Substitutions in a minibinder designed against Sphingomonas CheW

The target was the chemotaxis protein CheW from Sphingomonas.

Target sequence: MSGASDIQVVVFGLGDEEFALPVTTVREILDHRNAYRVPHAPDWFLGLTDVRGDSVPMVDLRVRLGMPPVEPTLTTRVLVVDVAGGEGKPLALGMVVDRVLDVATFPAESVEGAPDLGGRWRSEQIEAILRRGAGFVALLDPARLFGADGAEAALADLGMAA

Starting binder sequence: QRYRVRLSIGNPIEDEDGNEWIPFFLRFWPEDDEDEDEIYDVFENVRADREDDEEFDEEDADYEFEEDGYRYYLYFYYDEDYGRISVRLIRRRR

Modelled complex:
Amino acid sequence: MSGASDIQVVVFGLGDEEFALPVTTVREILDHRNAYRVPHAPDWFLGLTDVRGDSVPMVDLRVRLGMPPVEPTLTTRVLVVDVAGGEGKPLALGMVVDRVLDVATFPAESVEGAPDLGGRWRSEQIEAILRRGAGFVALLDPARLFGADGAEAALADLGMAA
Amino acid sequence: QRYRVRLSIGNPIEDEDGNEWIPFFLRFWPEDDEDEDEIYDVFENVRADREDDEEFDEEDADYEFEEDGYRYYLYFYYDEDYGRISVRLIRRRR
């Protein structure tokens, strides 16, 4: 039985580059909003924001990927994504991105393993490369973004990574 | 207020209970806003199999399209609980 299947994603932009997350991990899109900073947090951790009564941690995705930060614009969005927390407890995370582009479906044959990108970004956060027209879209995995460096510790201090 | 609309619609996804959901991205902005200063984006995985919802009149749909032997009707509304525009999707066999 074939296990290969198309992948459906939300496509978004950081600078001139395009990235994607699986649609099943994206809960919603919010307009840009400021966060309440948390002392001693990593520079990519923007703080907490309220989403319908829940405190949701906010991440500057550019900084998490090693890109320079930018000022928000009229197209800046927050992607609210679901990440598996410790012991299977769900966690919602707000990822600040420059813009959201669309929903797209990529056939399995257009999915390539994460290549060496010449050191521009940290390639370990990229799960795969998706071909789109003349360019590429980098597929991210939220779990890889929030692995063992400072992210899990900061979230655990807030009681959110359990 | 009249709006311009751009849609990106995915293929159905089945959950553990057999319910089907369609990934849906909607961008809209006021028709008279040529500079696009007020752009709104909505993403939602929308329940696809709500054929028994008799609350909506097909003639009042904001947008319709056909795919795979079905006709889809979209209704945009302000969701006060979420404080944003949301969408209702109704599917009928054509």

All structures and binding changes came from computational modelling of the interface, and none was measured.

The first design introduced S8W+G10D+D41E into the starting binder, its parent. S8, on the first strand, lay against target V103, and loop residue G10 grazed target Q8 and V103. D41, on the fourth strand, touched target I29 and formed a salt bridge with target R77. As a result of these substitutions, much predicted affinity was lost, and no reliable complex emerged. All three side chains grew, so crowding was a possible cause.

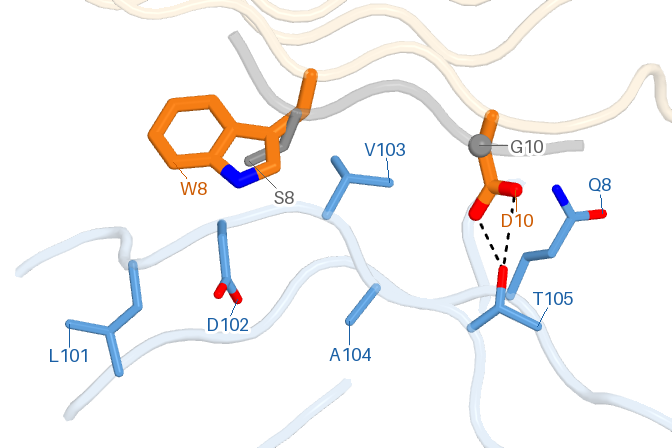
G10D and S8W near target Q8 and L101 to T105, with old side chains in gray, new ones in orange and target residues in blue. These views use one predicted model apiece and draw its polar contacts as dashes; the text follows the consensus of the predictions, so the two can differ.

N45F+E54D replaced a fourth-strand asparagine that hydrogen-bonded to the backbone of target V23, along with a loop glutamate outside the interface. Modelled engagement of the target persisted essentially unchanged, and the parent was kept. F45 rested against target V23, suggesting that nonpolar contact made up for the missing hydrogen bond.

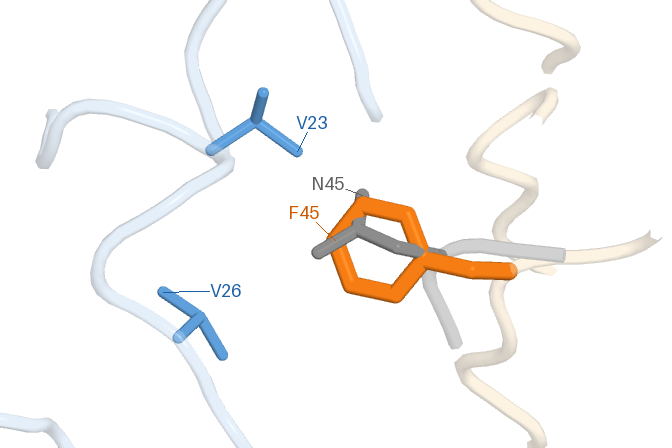
N45F beside target V23 and V26.

D37W+D41M altered a loop aspartate that brushed target L74 and the aspartate paired with target R77. With both present, the binder's hold was predicted to loosen greatly. The variant could not be placed with confidence. Methionine cannot form a salt bridge, a plausible cause, although the bulky tryptophan may also have contributed.

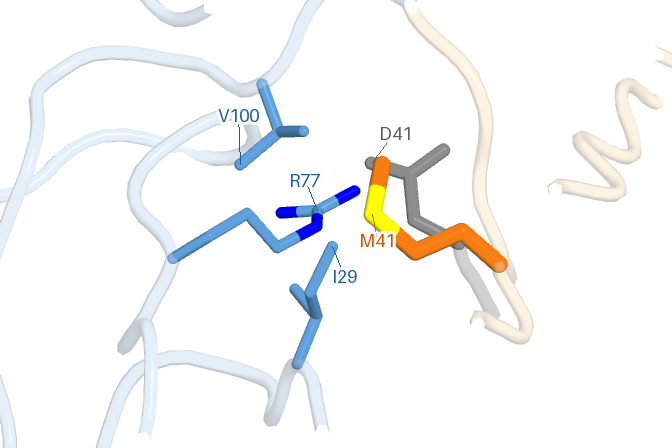
D41M with target I29, R77 and V100.

S8A+F43Q+Y82W changed the serine beside target V103, a loop tyrosine against target R52, and fourth-strand F43, which sat among target V10, V23, V26, I29 and V103. Computed binding worsened sharply, leaving no dependable pose. Polar glutamine probably suited this aliphatic patch poorly, but its effect was not isolated.

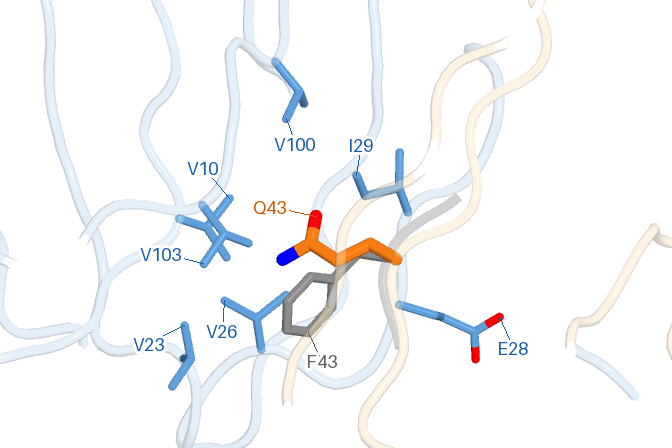
F43Q, laid onto the parent's pose, among target V10, V23, V26, I29 and V103.

L7K+N11K placed lysines at a first-strand position with no stable target contact and a loop position whose backbone hydrogen-bonded to target Q8. The pair boosted predicted affinity, and this design became the parent. K11 kept the backbone bond and K7 stayed out of the interface, so their direct contacts did not explain the gain. Added positive charge may have helped an acidic binder approach target D6 and D102.

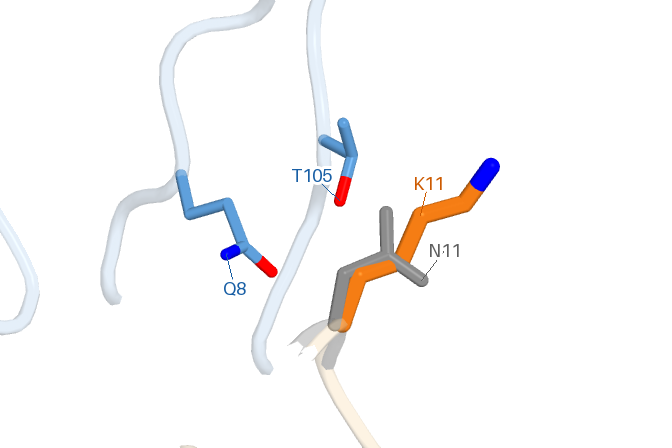
N11K beside target Q8 and T105.

E38R+E54D altered two loop glutamates, neither in steady contact with the target. Predicted affinity was neither appreciably gained nor lost, and the substitutions were not retained. Both new residues also lacked steady contacts, consistent with the neutral result, although binder D37 settled against target L74.

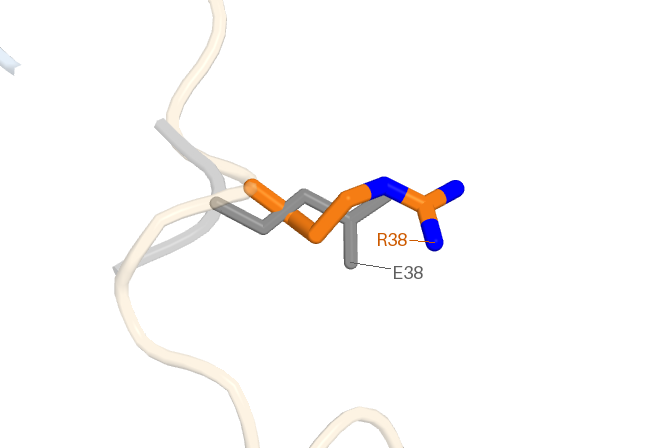
E38R, with no target residue near enough to be drawn.

In P23R+D37L, the original third-strand proline lay against target V23 and the aspartate skimmed target L74. Engagement by this variant waned in the model. The new residues kept those contacts, but binder D41 lost its packing with target I29, N45 its bond to target V23, and Y82 its contact with target R52. Binder R27 also came near the like-charged target R77. A long, charged residue at a hydrophobic site may have disturbed the surrounding fit.

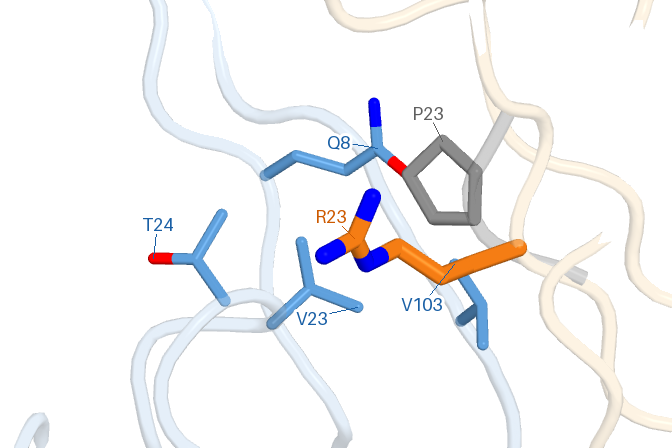
P23R with target Q8, V23, T24 and V103.

E44H+E55D+V87I changed residues on the fourth strand, in a loop and on the seventh strand, respectively, none with a persistent target contact. With these present, the hold on the target was expected to loosen. H44 grazed target R27, and binder I13 met target T24. Binder R84 gained a salt bridge to target E28 but approached target R52, while binder Y82 lost its packing with target L30 and its hydrogen bond to target R52. Those losses and the repulsion between arginines may have outweighed the gains.

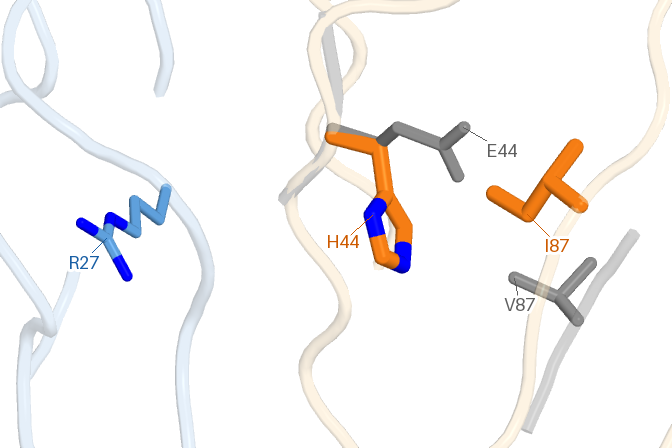
E44H and V87I, shown with target R27.

The next design made only E44H+V87I, at the same two noncontacting strand positions. Predicted binding worsened relative to the parent, so the decline did not require E55D. H44 again brushed target R27, and binder Y82 again parted from target L30 and R52, suggesting an indirect effect on the edge of the interface.

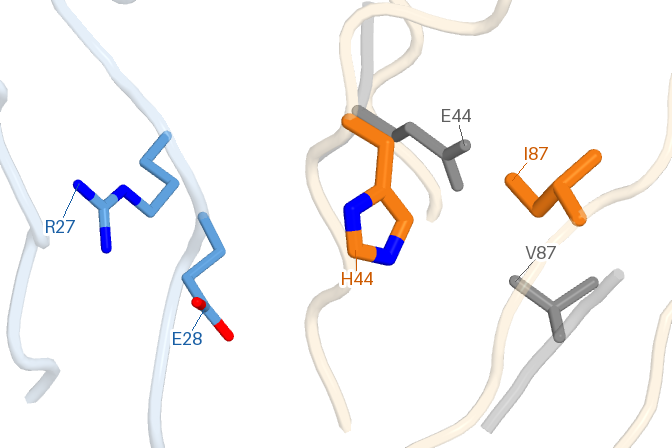
E44H and V87I, shown with target R27 and E28.

K11L+F24L+R27V replaced the lysine whose backbone bonded to target Q8 and two third-strand residues: F24, in marginal contact with target V103, and R27, hydrogen-bonded to the backbone of target V100. The combination severely compromised predicted affinity, and no credible complex was obtained. Valine offers no side-chain hydrogen bond, which may have mattered, as may the removal of two positive charges.

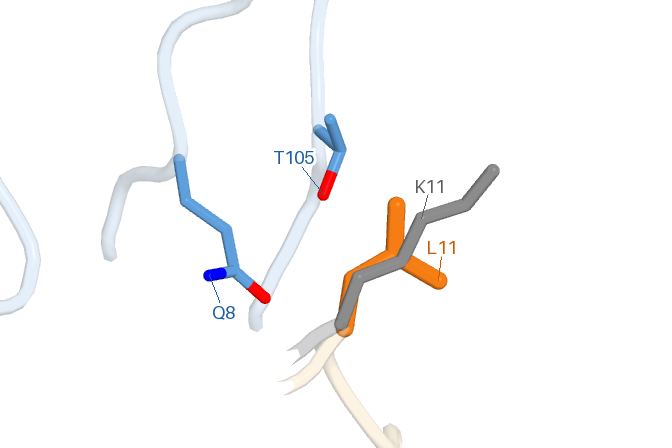
K11L near target Q8 and T105.

S8W+G10L+F24E came next. In this parent, S8 lay against target D102 and V103 and hydrogen-bonded to the latter's backbone, while G10 and F24 only skimmed the target near V103. The substitutions caused a large loss of computed affinity. W8 contacted target V103, L10 met target Q8 and V103, and E24 made no steady contact. The pose shifted: binder N45 gained a bond to the backbone of target V26, but R6 and F25 left target L101, and D41 left target I29. The bulk at positions 8 and 10 probably displaced the binder.

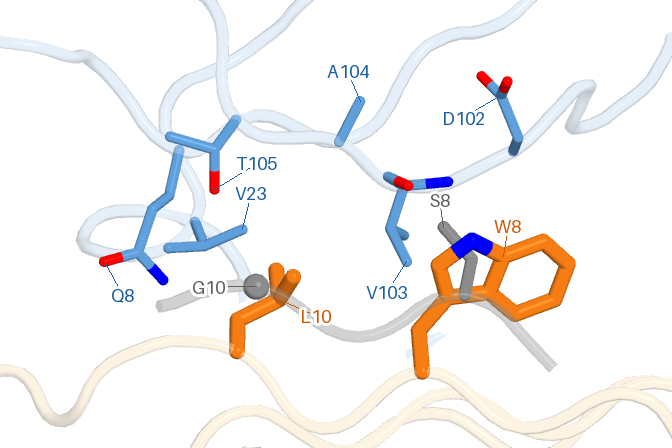
G10L and S8W with target Q8, V23 and D102 to T105.

In I9F+D41L+R84W, first-strand I9 had lightly touched target V103, D41 had contacted target I29 and paired with target R77, and seventh-strand R84 had bonded to the backbone of target I29. Modelled engagement waned steeply, and the binder's placement became uncertain. Exchanging two polar interactions for hydrophobic bulk was a likely cause, though the individual effects were unresolved.

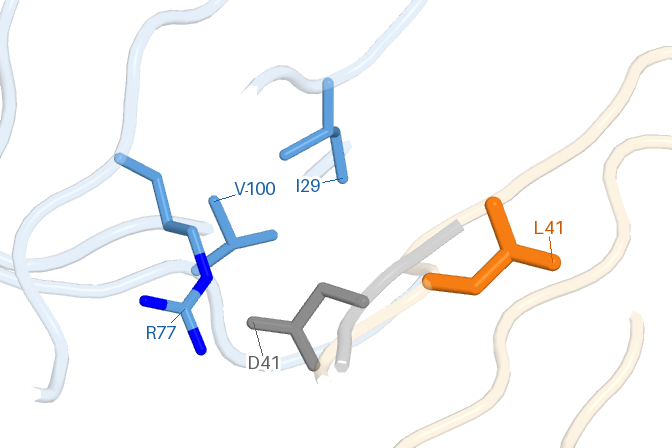
D41L, laid onto the parent's pose, with target I29, R77 and V100.

V42A+N45F altered a fourth-strand valine that grazed target I29 and the asparagine bonded to target V23. With this pair present, the binder's grip was predicted to stay about the same, and the parent was kept. A42 made no steady contact, binder D41 lost its packing with target I29, and binder R27 neared target R77. F45 again lay against target V23, where nonpolar contact seemed an adequate substitute for the hydrogen bond.

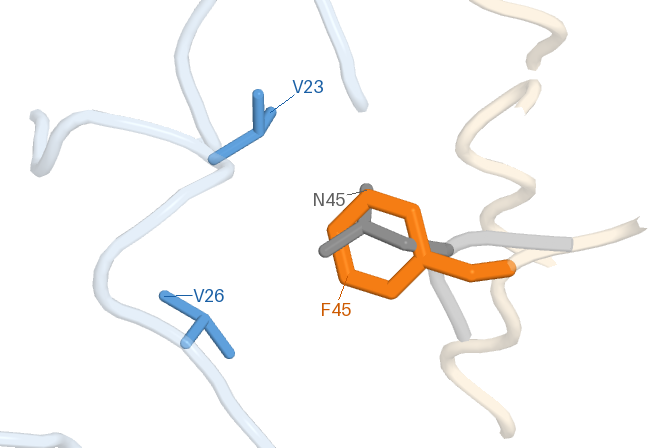
N45F near target V23 and V26.

E38R+E44H+V87I combined earlier substitutions at three positions without stable target contacts. Predicted binding improved, and this design became the parent. None of the new residues steadily touched the target, and binder N45 and Y82 lost interactions, so the contacts did not account for the gain. Only E38R separated this design from the unfavorable E44H+V87I, yet it had been neutral alongside E54D. Its benefit therefore appeared to depend on context, perhaps through longer-range electrostatics or the binder's conformation.

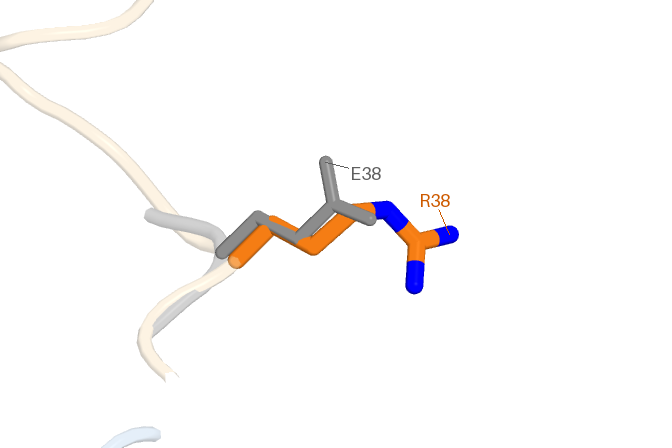
The E38R site, with no target residue within drawing distance.

K11L+F25W changed two interface residues. K11 by now formed a salt bridge with target D6 and touched target T105, besides its backbone bond to target Q8. Third-strand F25 nestled against target I29 and V100 to V103. The pair greatly compromised predicted affinity and gave no trustworthy pose. Leucine could not keep the salt bridge, and tryptophan may have been too large for the phenylalanine's site.

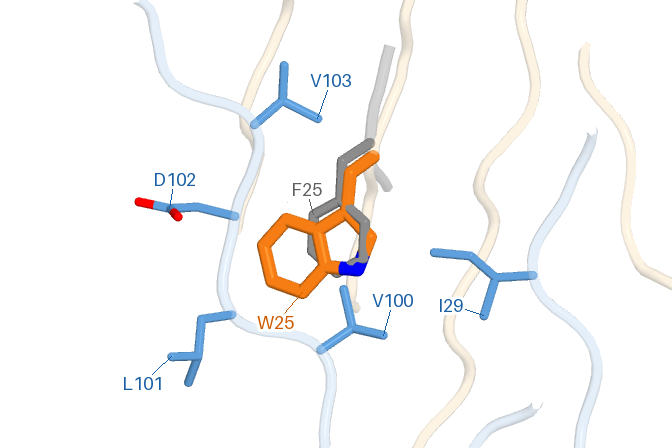
F25W against target I29 and V100 to V103.

P23I+F24Y replaced the proline resting on target V23 and the neighboring phenylalanine that skimmed target V103. As a result, much of the computed affinity was lost, with no well-defined complex. Because designs with either arginine or isoleucine at position 23 fared worse, proline's compact shape or backbone constraint may have mattered, although neither substitution was tested alone.

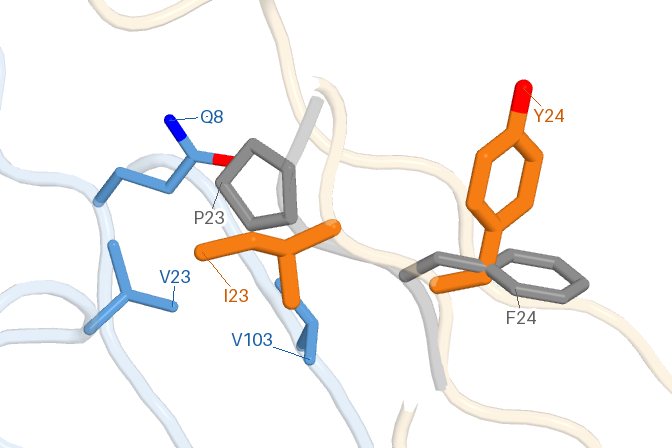
P23I and F24Y with target Q8, V23 and V103.

F25Q+F43M exchanged both aromatic rings covering the hydrophobic surface around target I29 and V103. Predicted engagement fell markedly, and the variant could not be reliably positioned. A polar glutamine and a flexible methionine probably could not reproduce the broad nonpolar packing of two rigid rings.

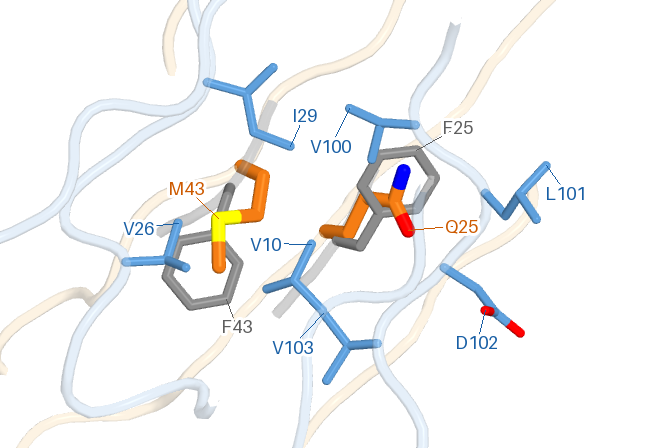
F43M and F25Q among target V10, V26, I29 and V100 to V103.

R6P+G10Y+V42A replaced first-strand R6, which hydrogen-bonded to the backbone of target L101, together with G10 and V42, which only brushed the target. With all three present, the hold was expected to loosen greatly, and no convincing pose was found. Proline may have removed the bond and distorted the strand, while tyrosine may have crowded the space beside target Q8 and V103. V42A, tolerated earlier with N45F, was a less likely cause.

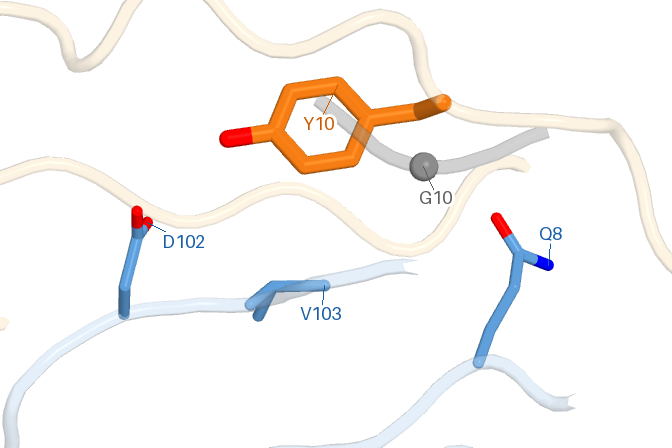
G10Y near target Q8, D102 and V103.

The best design overall carried L7K+N11K+E38R+E44H+V87I. It had a confidently modelled interface and was predicted to bind far better than the starting binder.

Final binder sequence: QRYRVRKSIGKPIEDEDGNEWIPFFLRFWPEDDEDEDRIYDVFHNVRADREDDEEFDEEDADYEFEEDGYRYYLYFYYDEDYGRISIRLIRRRR

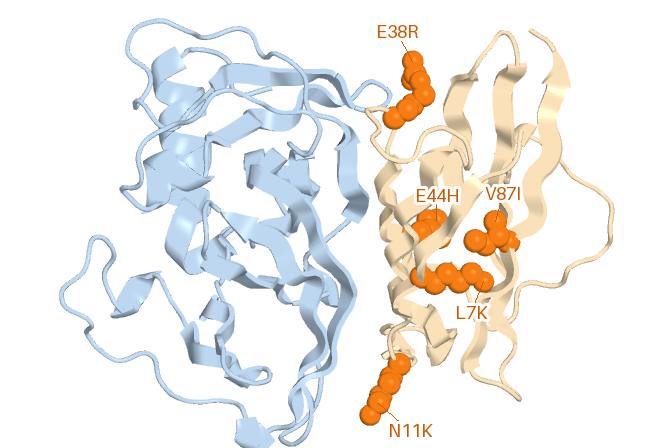
The whole final complex, with the target in pale blue, the binder in pale orange and side chains that differ from the start as orange spheres.

Taken together, the predictions favored phenylalanines at binder positions 25 and 43, covering the hydrophobic surface formed by target V10, V23, V26, I29, V100, L101 and V103, with proline at 23 beside target V23. Around this core they favored polar anchors: R6, a small S8 and R27 bonding to the backbone of target L101, V103 and V100, respectively, and aspartate at 41 pairing with target R77, which also bonded to the backbone of binder I39. Lysine at 11 suited the site formed by target D6, Q8 and T105. Position 45 accepted asparagine or phenylalanine.

Both predicted gains left the core intact and made the binder less negative at peripheral or noncontacting positions, although added positive charge did not always help. The predictions disfavored designs that enlarged S8 or G10, replaced P23, F24 or either core phenylalanine, removed R6, K11 or R27, or exchanged D41, even for glutamate. Because substitutions were always made in groups, these preferences for individual positions remained inferences.